# Shaping a minibinder for a Pseudomonas DUF3757 protein

The target is a DUF3757 domain-containing protein from Pseudomonas.

Target sequence: MLKKLTPCLLISAFLASTAHAESCPPGSSFHKLEEGIYTVTGLDGNPVKVNVMPDVDQPTLKSLKFTSARLLNKENSSAKVICRYENSTAGGSLGVELPTGKPVTGAGANWSGNDCVADDELKCAFN

Starting binder sequence: DYKDKINDALRKNGLDDIEAEDVEADDDDFKAYFKDKDGNRYEAYVDLDDDDDERVNFPDGVSVMTYYDEDDDTVDLFFGLNNKFVEVRLPL

Computed backbone of the complex, before any changes:
Amino acid sequence: MLKKLTPCLLISAFLASTAHAESCPPGSSFHKLEEGIYTVTGLDGNPVKVNVMPDVDQPTLKSLKFTSARLLNKENSSAKVICRYENSTAGGSLGVELPTGKPVTGAGANWSGNDCVADDELKCAFN
Amino acid sequence: DYKDKINDALRKNGLDDIEAEDVEADDDDFKAYFKDKDGNRYEAYVDLDDDDDERVNFPDGVSVMTYYDEDDDTVDLFFGLNNKFVEVRLPL
Repeated sequence: MLKKLTPCLLISAFLASTAHAESCPPGSSFHKLEEGIYTVTGLDGNPVKVNVMPDVDQPTLKSLKFTSARLLNKENSSAKVICRYENSTAGGSLGVELPTGKPVTGAGANWSGNDCVADDELKCAFN
Repeated sequence: DYKDKINDALRKNGLDDIEAEDVEADDDDFKAYFKDKDGNRYEAYVDLDDDDDERVNFPDGVSVMTYYDEDDDTVDLFFGLNNKFVEVRLPL
């Protein structure tokens, strides 16, 4: 009787799961698959492929720490988040390009314009 | 001016094998011309009318991504070379 309304409600509830802020992946979750392509742990805990720039050596990859996030074209569907990571001991760094597929806004007080510099990716959340 | 900003950032980050030789920016395009240590030449480019990015991979494992950020009227160059990620912001 009311079963036909359930699919639409589930779709809406599924979109509501995006209510919690997203963040750059943890620096400890990088695993190299091939040149320029790594995996990170996604929001649901599953691996997600990301393009990195550049490939880094194993000493650098072993202990990457988030350093900053930047919003590009934030009011467009082509919006992207650039996530930067460093290993200060090994001296390497890499960046990750995260297309959002939607306009994006920085969440929280650590954003200054389109830039967020913090020692923890959770301090540079975005929606 | 743009050429100097690019080269300053490259040298500060120890990226000595690539040099920006010229930059051409007009209403439609941003183009940066590079030379590697062997004399090969490359072009990094973004169409300022299309809100797209361009990625160029040089033979020595150098990568450049060029973005135009219309919100700030800024071209961003991201370099990947020698274990390092370097960003150069060029307000137009």

Every structure and every effect on binding here is a computer prediction of the interface, and none has been measured.

## Round 1: Y67F

Q: Is predicted binding preserved, improved or reduced after the binder mutation Y67F?

A: Preserved. On its strand, the binder's Y67 rests against target L72, K80 and E97 and hydrogen-bonds to E97. Phenylalanine keeps the packing without that bond, so the hydroxyl appears dispensable. The starting design remains the current lead.

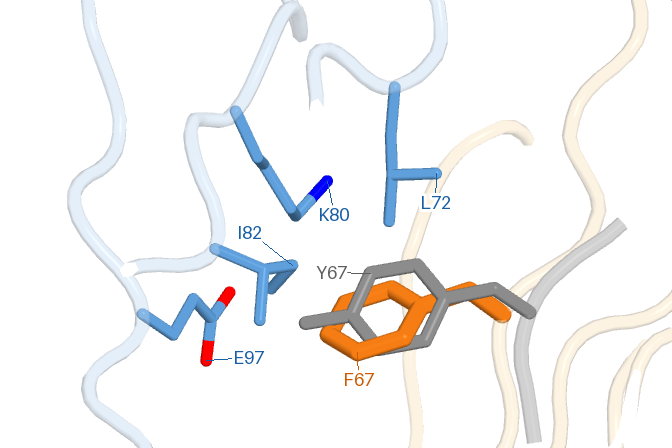
Y67F beside target L72, K80, I82 and E97, with the old side chain gray, the new one orange and target residues blue. In every panel, a dashed line is a polar contact in that particular model; the description keeps to bonds found in a majority of the models.

## Round 2: D69Q, E70K, D71G, R89K

Q: Would a variant with D69Q, E70K, D71G and R89K bind less well than the current lead?

A: Yes, far less well by prediction, with no reliable placement on the target. Binder D69 and E70 only graze the target, but D71 hydrogen-bonds to the target's K74 backbone and R89 pairs with its D115. Glycine cannot supply that side-chain bond, though blame cannot be pinned on any single mutation.

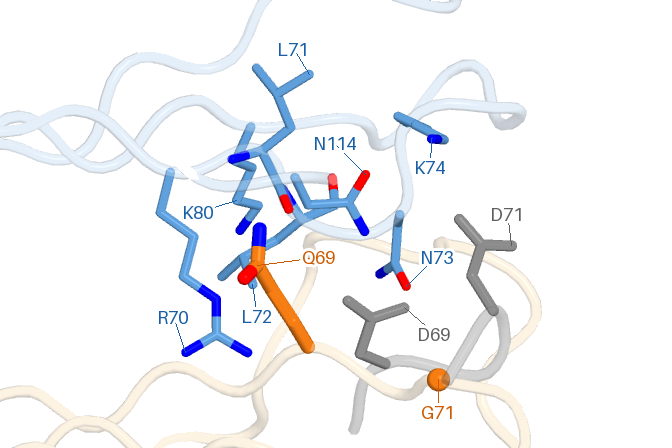
D71G and D69Q, overlaid on the earlier pose, near target L72, N73, K74 and N114.

## Round 3: Y67S, D76L, G80S, F85L

Q: Do Y67S, D76L, G80S and F85L disrupt association with the target?

A: Yes, the predicted disruption is severe, leaving no dependable pose. Binder G80 is marginal, but Y67 and F85 both pack against the target, and D76 forms a salt bridge with target R70. Losing the rings and the charge together plausibly removes too much support.

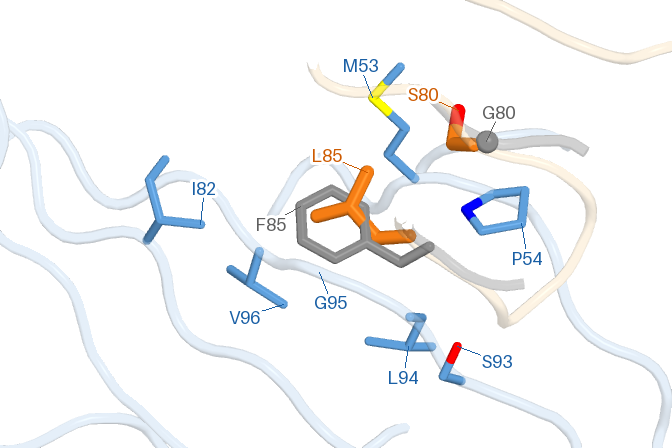
F85L and G80S, overlaid on the earlier pose, near target M53, P54, I82 and L94.

## Round 4: D50S, D76N

Q: Should we expect D50S and D76N to boost binding?

A: No, expect a decline. Binder position 50 has no lasting contact either way. At 76, neutral asparagine gives up the salt bridge to target R70 and only brushes target R84. The binder shifts, its D69 takes over R70, and its Y67 leaves target K80 and E97. The lost charge may drive this rearrangement.

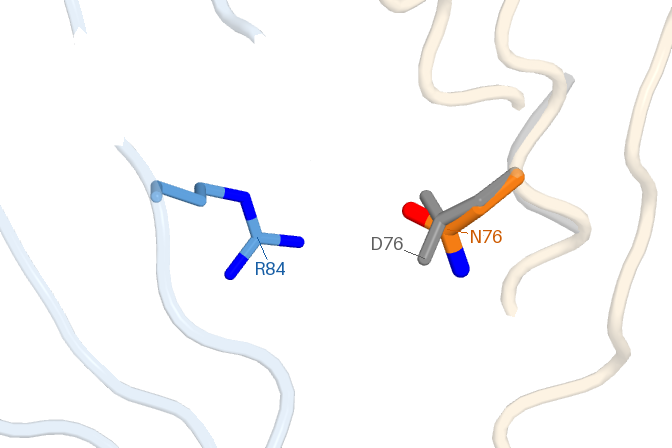
D76N near target R84, with the old binder overlaid on the new pose.

## Round 5: D51Y, F85G

Q: After D51Y and F85G, is modelled binding preserved, improved or reduced?

A: Sharply reduced, and no convincing complex emerges. The binder's loop residue D51 hydrogen-bonds to target N76 and S78, while F85 lies against target M53, I82, R84, L94 and G95. Glycine would leave that largely hydrophobic patch uncovered, though tyrosine may also contribute.

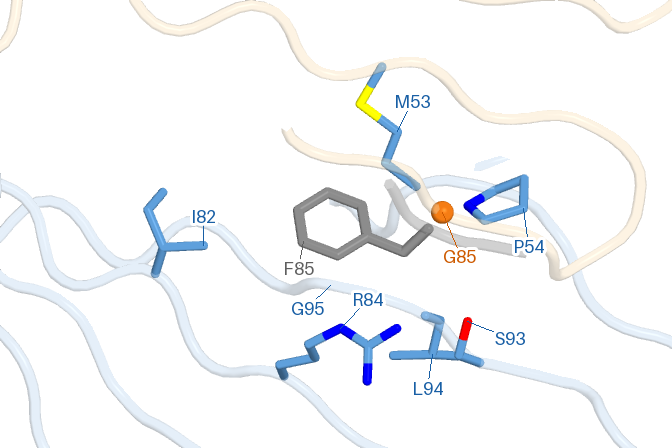
F85G, overlaid on the earlier pose, near target M53, I82, R84 and L94.

## Round 6: N83D

Q: Would the N83D variant bind less well than the current lead?

A: Yes, it is predicted to be weaker. In a binder loop, N83 touches target V56 and hydrogen-bonds to target D57 and T60. Aspartate keeps only the backbone bond to target S93. It cannot donate hydrogen bonds as the amide does, and its charge probably repels D57.

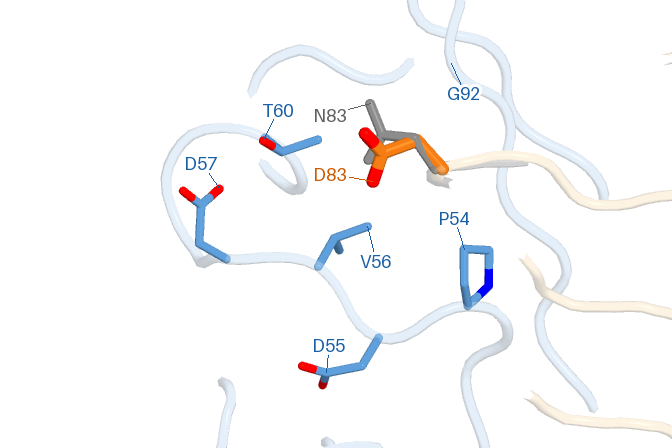
N83D near target V56, D57 and T60.

## Round 7: D50S, D53P, S63Q, D72E

Q: Do D50S, D53P, S63Q and D72E disrupt association?

A: No, the prediction is that they promote it. Binder S50 stays clear of the target, and E72 keeps the hydrogen bond to target N114. Proline at 53 sacrifices a salt bridge with target K80 but removes a negative charge near target E97. The longer Q63 reaches target P54 as well as M53. Less repulsion and broader packing may both help, and this variant becomes the current lead.

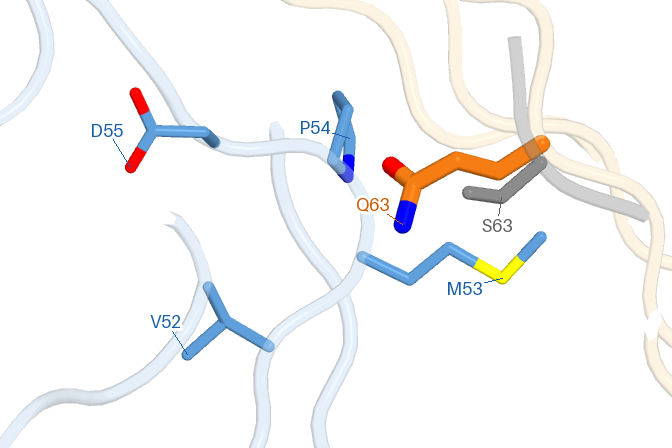
S63Q near target V52, M53, P54 and D55.

## Round 8: D51P, D76N

Q: Should we expect a boost from D51P and D76N?

A: No, expect a steep decline. Binder position 51 loses its contact with target S78, and position 76 again loses its salt bridge with target R70. The pose moves, pulling binder Q63 off target M53. Either mutation could be responsible.

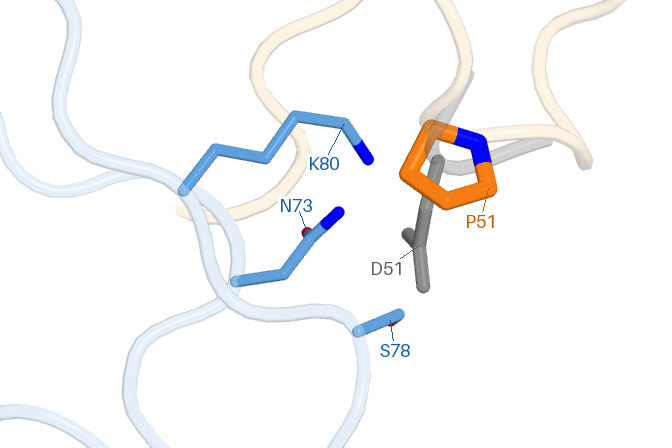
D51P near target N73, S78 and K80, with the old binder overlaid on the new pose.

## Round 9: D51W, G80M, L81D, E87Y

Q: Is predicted binding preserved, improved or reduced with D51W, G80M, L81D and E87Y?

A: Greatly reduced, with no trustworthy pose. Tyrosine cannot reproduce binder E87's salt bridge to target R70. The other mutations add bulk beside target S78 and M53 and charge near target P54, so the possible causes are entangled.

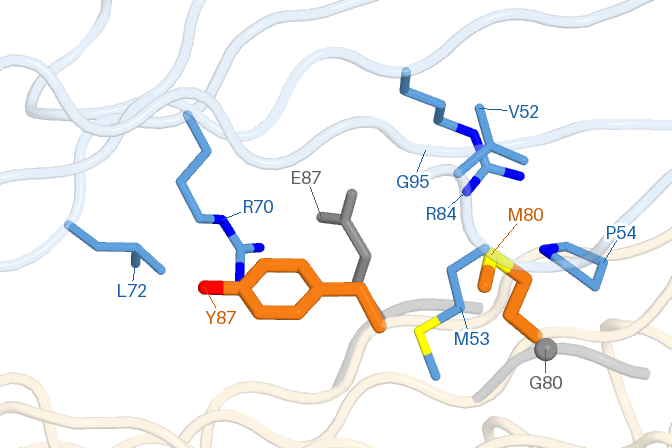
E87Y and G80M, overlaid on the earlier pose, near target M53, P54, R70 and R84.

## Round 10: F85W

Q: Would the F85W variant bind less well than the current lead?

A: Yes, much less well in the model. Tryptophan touches the same target residues as phenylalanine, but its backbone hydrogen bond to target R84 is gone, and binder F78 loses contact with target M53. The larger ring seems to crowd a site that phenylalanine already fills.

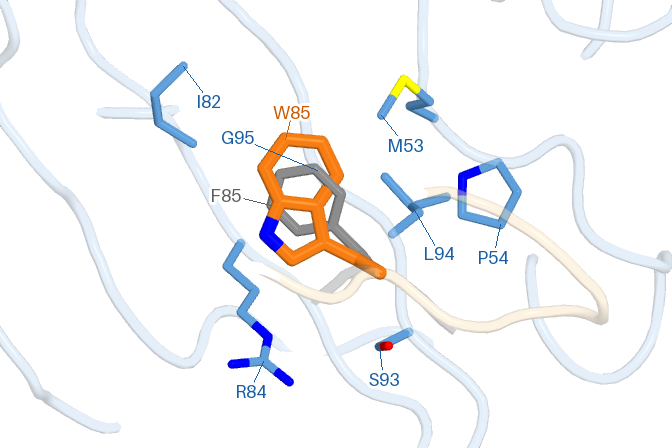
F85W against target M53, I82, R84, S93 and L94.

## Round 11: D16T, R55Y

Q: Do D16T and R55Y disrupt association?

A: No, computed association improves. Binder position 16 has no stable target contact before or after. On a binder strand, Y55 replaces arginine's salt bridge to target E97 with a hydrogen bond. Binder M65 now also packs against E97, and Q63 bonds to the target's V52 backbone. A closer fit may outweigh the lost charge pair, though neither mutation is tested alone. Both enter the current lead.

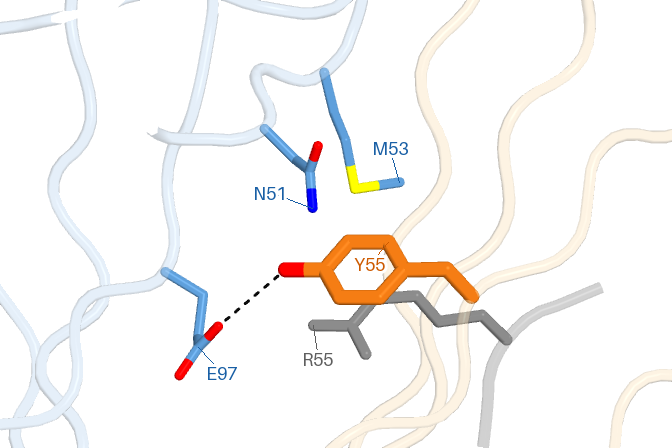
R55Y near target N51, M53 and E97.

## Round 12: M65K, D71K, E72L, K84N

Q: Should we expect M65K, D71K, E72L and K84N to boost binding?

A: No, expect a large drop. Binder K65 gains a salt bridge to target E97 but gives up methionine's packing on target M53. Binder K71 loses the hydrogen bonds to the target's N73–E75 loop, L72 loses the one to target N114, and position 84 stays peripheral. The binder shifts, and the new charge pair apparently cannot compensate.

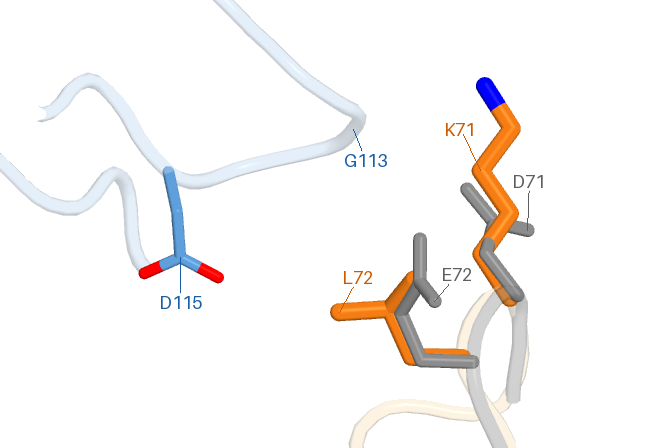
D71K and E72L near target G113 and D115, with the old binder overlaid on the new pose.

## Round 13: Y55F, F78H, F85A, R89K

Q: Following Y55F, F78H, F85A and R89K, is modelled binding preserved, improved or reduced?

A: Heavily reduced, and the binder's placement becomes uncertain. Binder F78 and F85 both cover target M53 and I82, which a polar histidine and a small alanine probably do poorly. Y55F also removes the hydroxyl that bonds to target E97, and R89K shortens the partner of target D115.

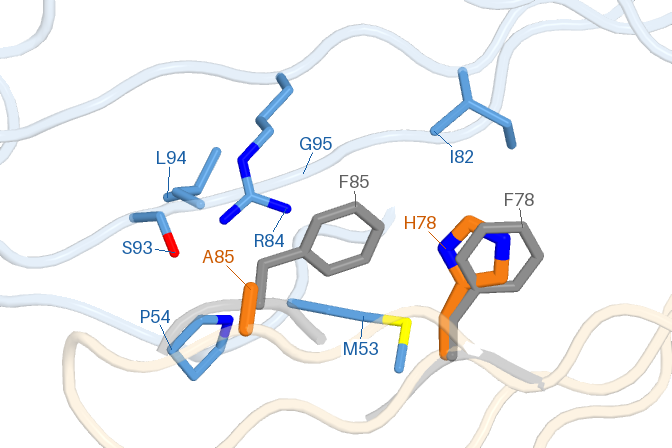
F85A and F78H, overlaid on the earlier pose, near target M53, I82 and L94.

## Round 14: D76N, N83L

Q: Would a variant with D76N and N83L bind less well than the current lead?

A: No, about as well by prediction. In this lead, binder D76 only skims target R70, so there may be little to lose, and asparagine settles against target L72. Binder L83 packs on target V56 and T60 and keeps the backbone bond to S93, without the charge aspartate brought in round 6. Neither mutation is carried forward.

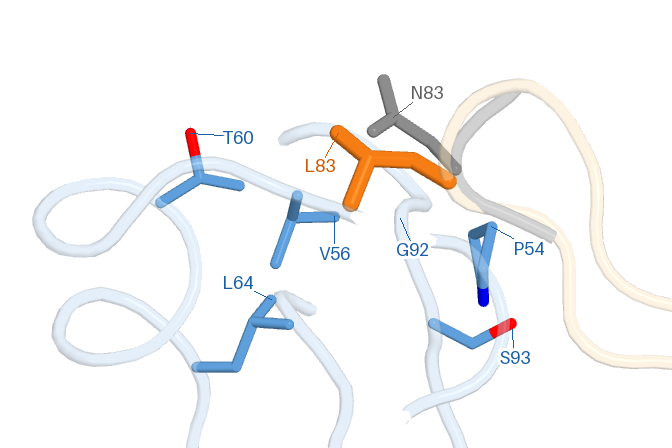
N83L near target V56, T60 and S93.

## Round 15: F79R

Q: Does F79R disrupt association?

A: Yes, drastically in the prediction, which finds no secure pose. Binder F79 hardly reaches target M53, so direct contacts do not explain this. The ring may support the binder's own fold, a role ill suited to a charged arginine.

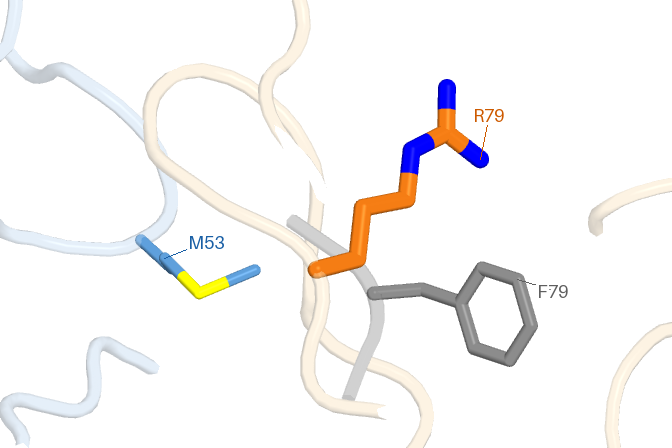
F79R, overlaid on the earlier pose, near target M53.

## Round 16: Y67I

Q: Should we expect Y67I to boost binding?

A: Yes, a boost is predicted. Isoleucine keeps tyrosine's packing on target L72 and K80. It drops the contact with target N73, which now hydrogen-bonds to the backbone of binder Y68 in place of D71's. Since phenylalanine was neutral in the starting design, the gain may come from a compact, branched side chain that suits a strand. This variant becomes the current lead.

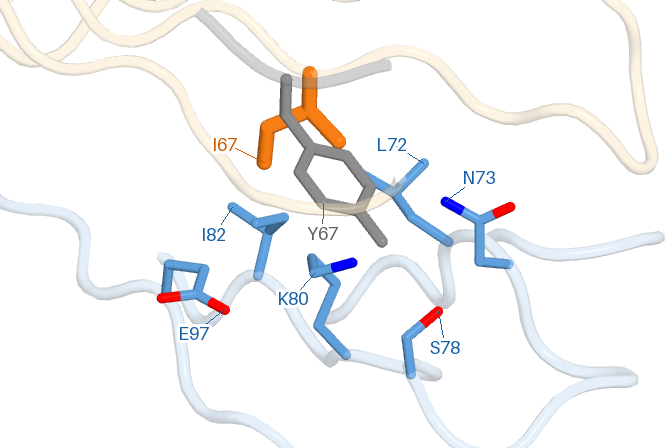
Y67I near target L72, N73, K80 and I82.

## Round 17: Q63N, F79I, F85L, R89I

Q: Is predicted binding preserved, improved or reduced by Q63N, F79I, F85L and R89I?

A: Reduced. The shorter binder N63 no longer reaches target V52 or M53, and I79 loses a faint touch on M53. Binder L85 keeps its backbone bonds but lets go of target I82 and G95, while I89 cannot pair with target D115. These losses may add up.

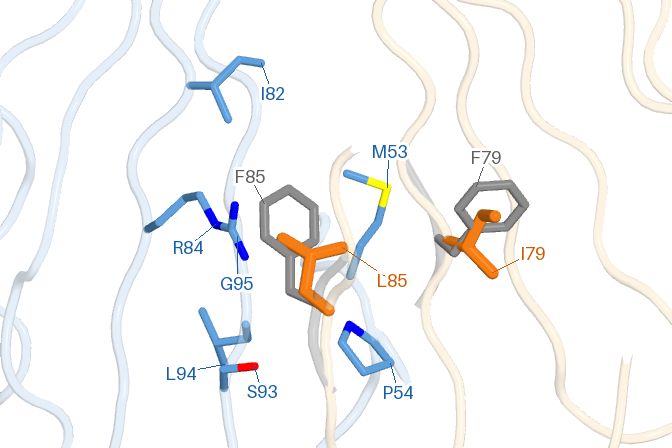
F85L and F79I near target M53, P54, I82 and G95.

## Round 18: Q63Y, F78I, N83T, K84N

Q: Would a variant with Q63Y, F78I, N83T and K84N bind less well than the current lead?

A: Yes, the model makes it far weaker and cannot place it reliably. Binder K84 is peripheral, but Q63 bonds to the target's V52 backbone, F78 covers target M53, L72 and I82, and N83 bonds to target D57 and T60. Reshaping all of these together may be too much.

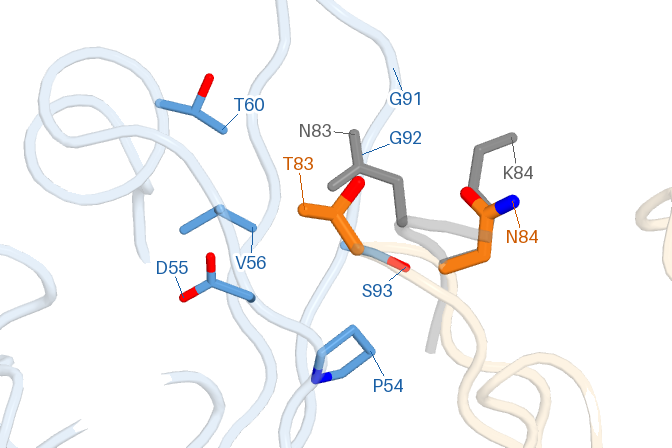
N83T and K84N, overlaid on the earlier pose, near target V56, T60 and S93.

## Round 19: L81A, R89K

Q: Do L81A and R89K disrupt association?

A: No, predicted association is essentially unaffected. Binder position 81 only grazes target P54 either way. Lysine at 89 loses the salt bridge to target D115 but also withdraws from the like-charged target R70, and the effects may cancel. The current lead stands.

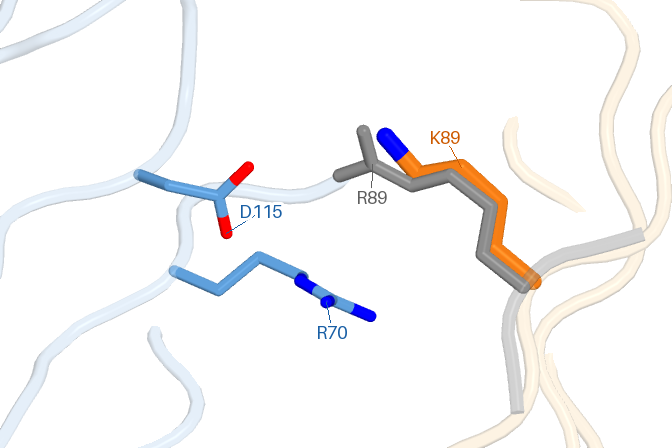
R89K near target R70 and D115.

## The final design

The best design comes from round 16 and carries D16T, D50S, D53P, R55Y, S63Q, Y67I and D72E. It is predicted to bind far better than the start, with a confidently modelled interface.

Final binder sequence: DYKDKINDALRKNGLTDIEAEDVEADDDDFKAYFKDKDGNRYEAYVDLDSDDPEYVNFPDGVQVMTIYDEDEDTVDLFFGLNNKFVEVRLPL

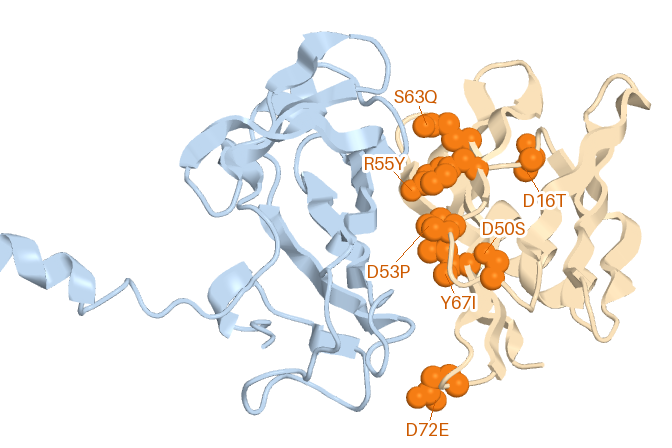
The final complex, with the target pale blue, the binder pale orange and the side chains that differ from the start as orange spheres.

## What this target wants

The predictions favor hydrophobic cover over the target's strands around M53, L72 and I82. Binder F78 and F85 provide it, joined by M65 and a compact I67. Phenylalanine fares best among the residues tried at 85, where tryptophan appears too large and smaller residues occur only in poorer variants.

Around that patch, the favored design offers neutral partners to target E97 (binder P53 and Y55) and acids to target R70 (binder D76 and E87), although asparagine at 76 is tolerated in one setting. Binder Q63 reaches the target's V52 backbone, D51 holds target S78, and binder residues 68–72 hydrogen-bond to the target's N73–E75 loop and N114. Binder position 83 suits an uncharged residue, asparagine or possibly leucine, while 81 and 89 appear more forgiving.

The predictions argue against an acid at binder position 83, arginine at 79, and giving up hydrophobic packing and loop hydrogen bonds for an extra salt bridge.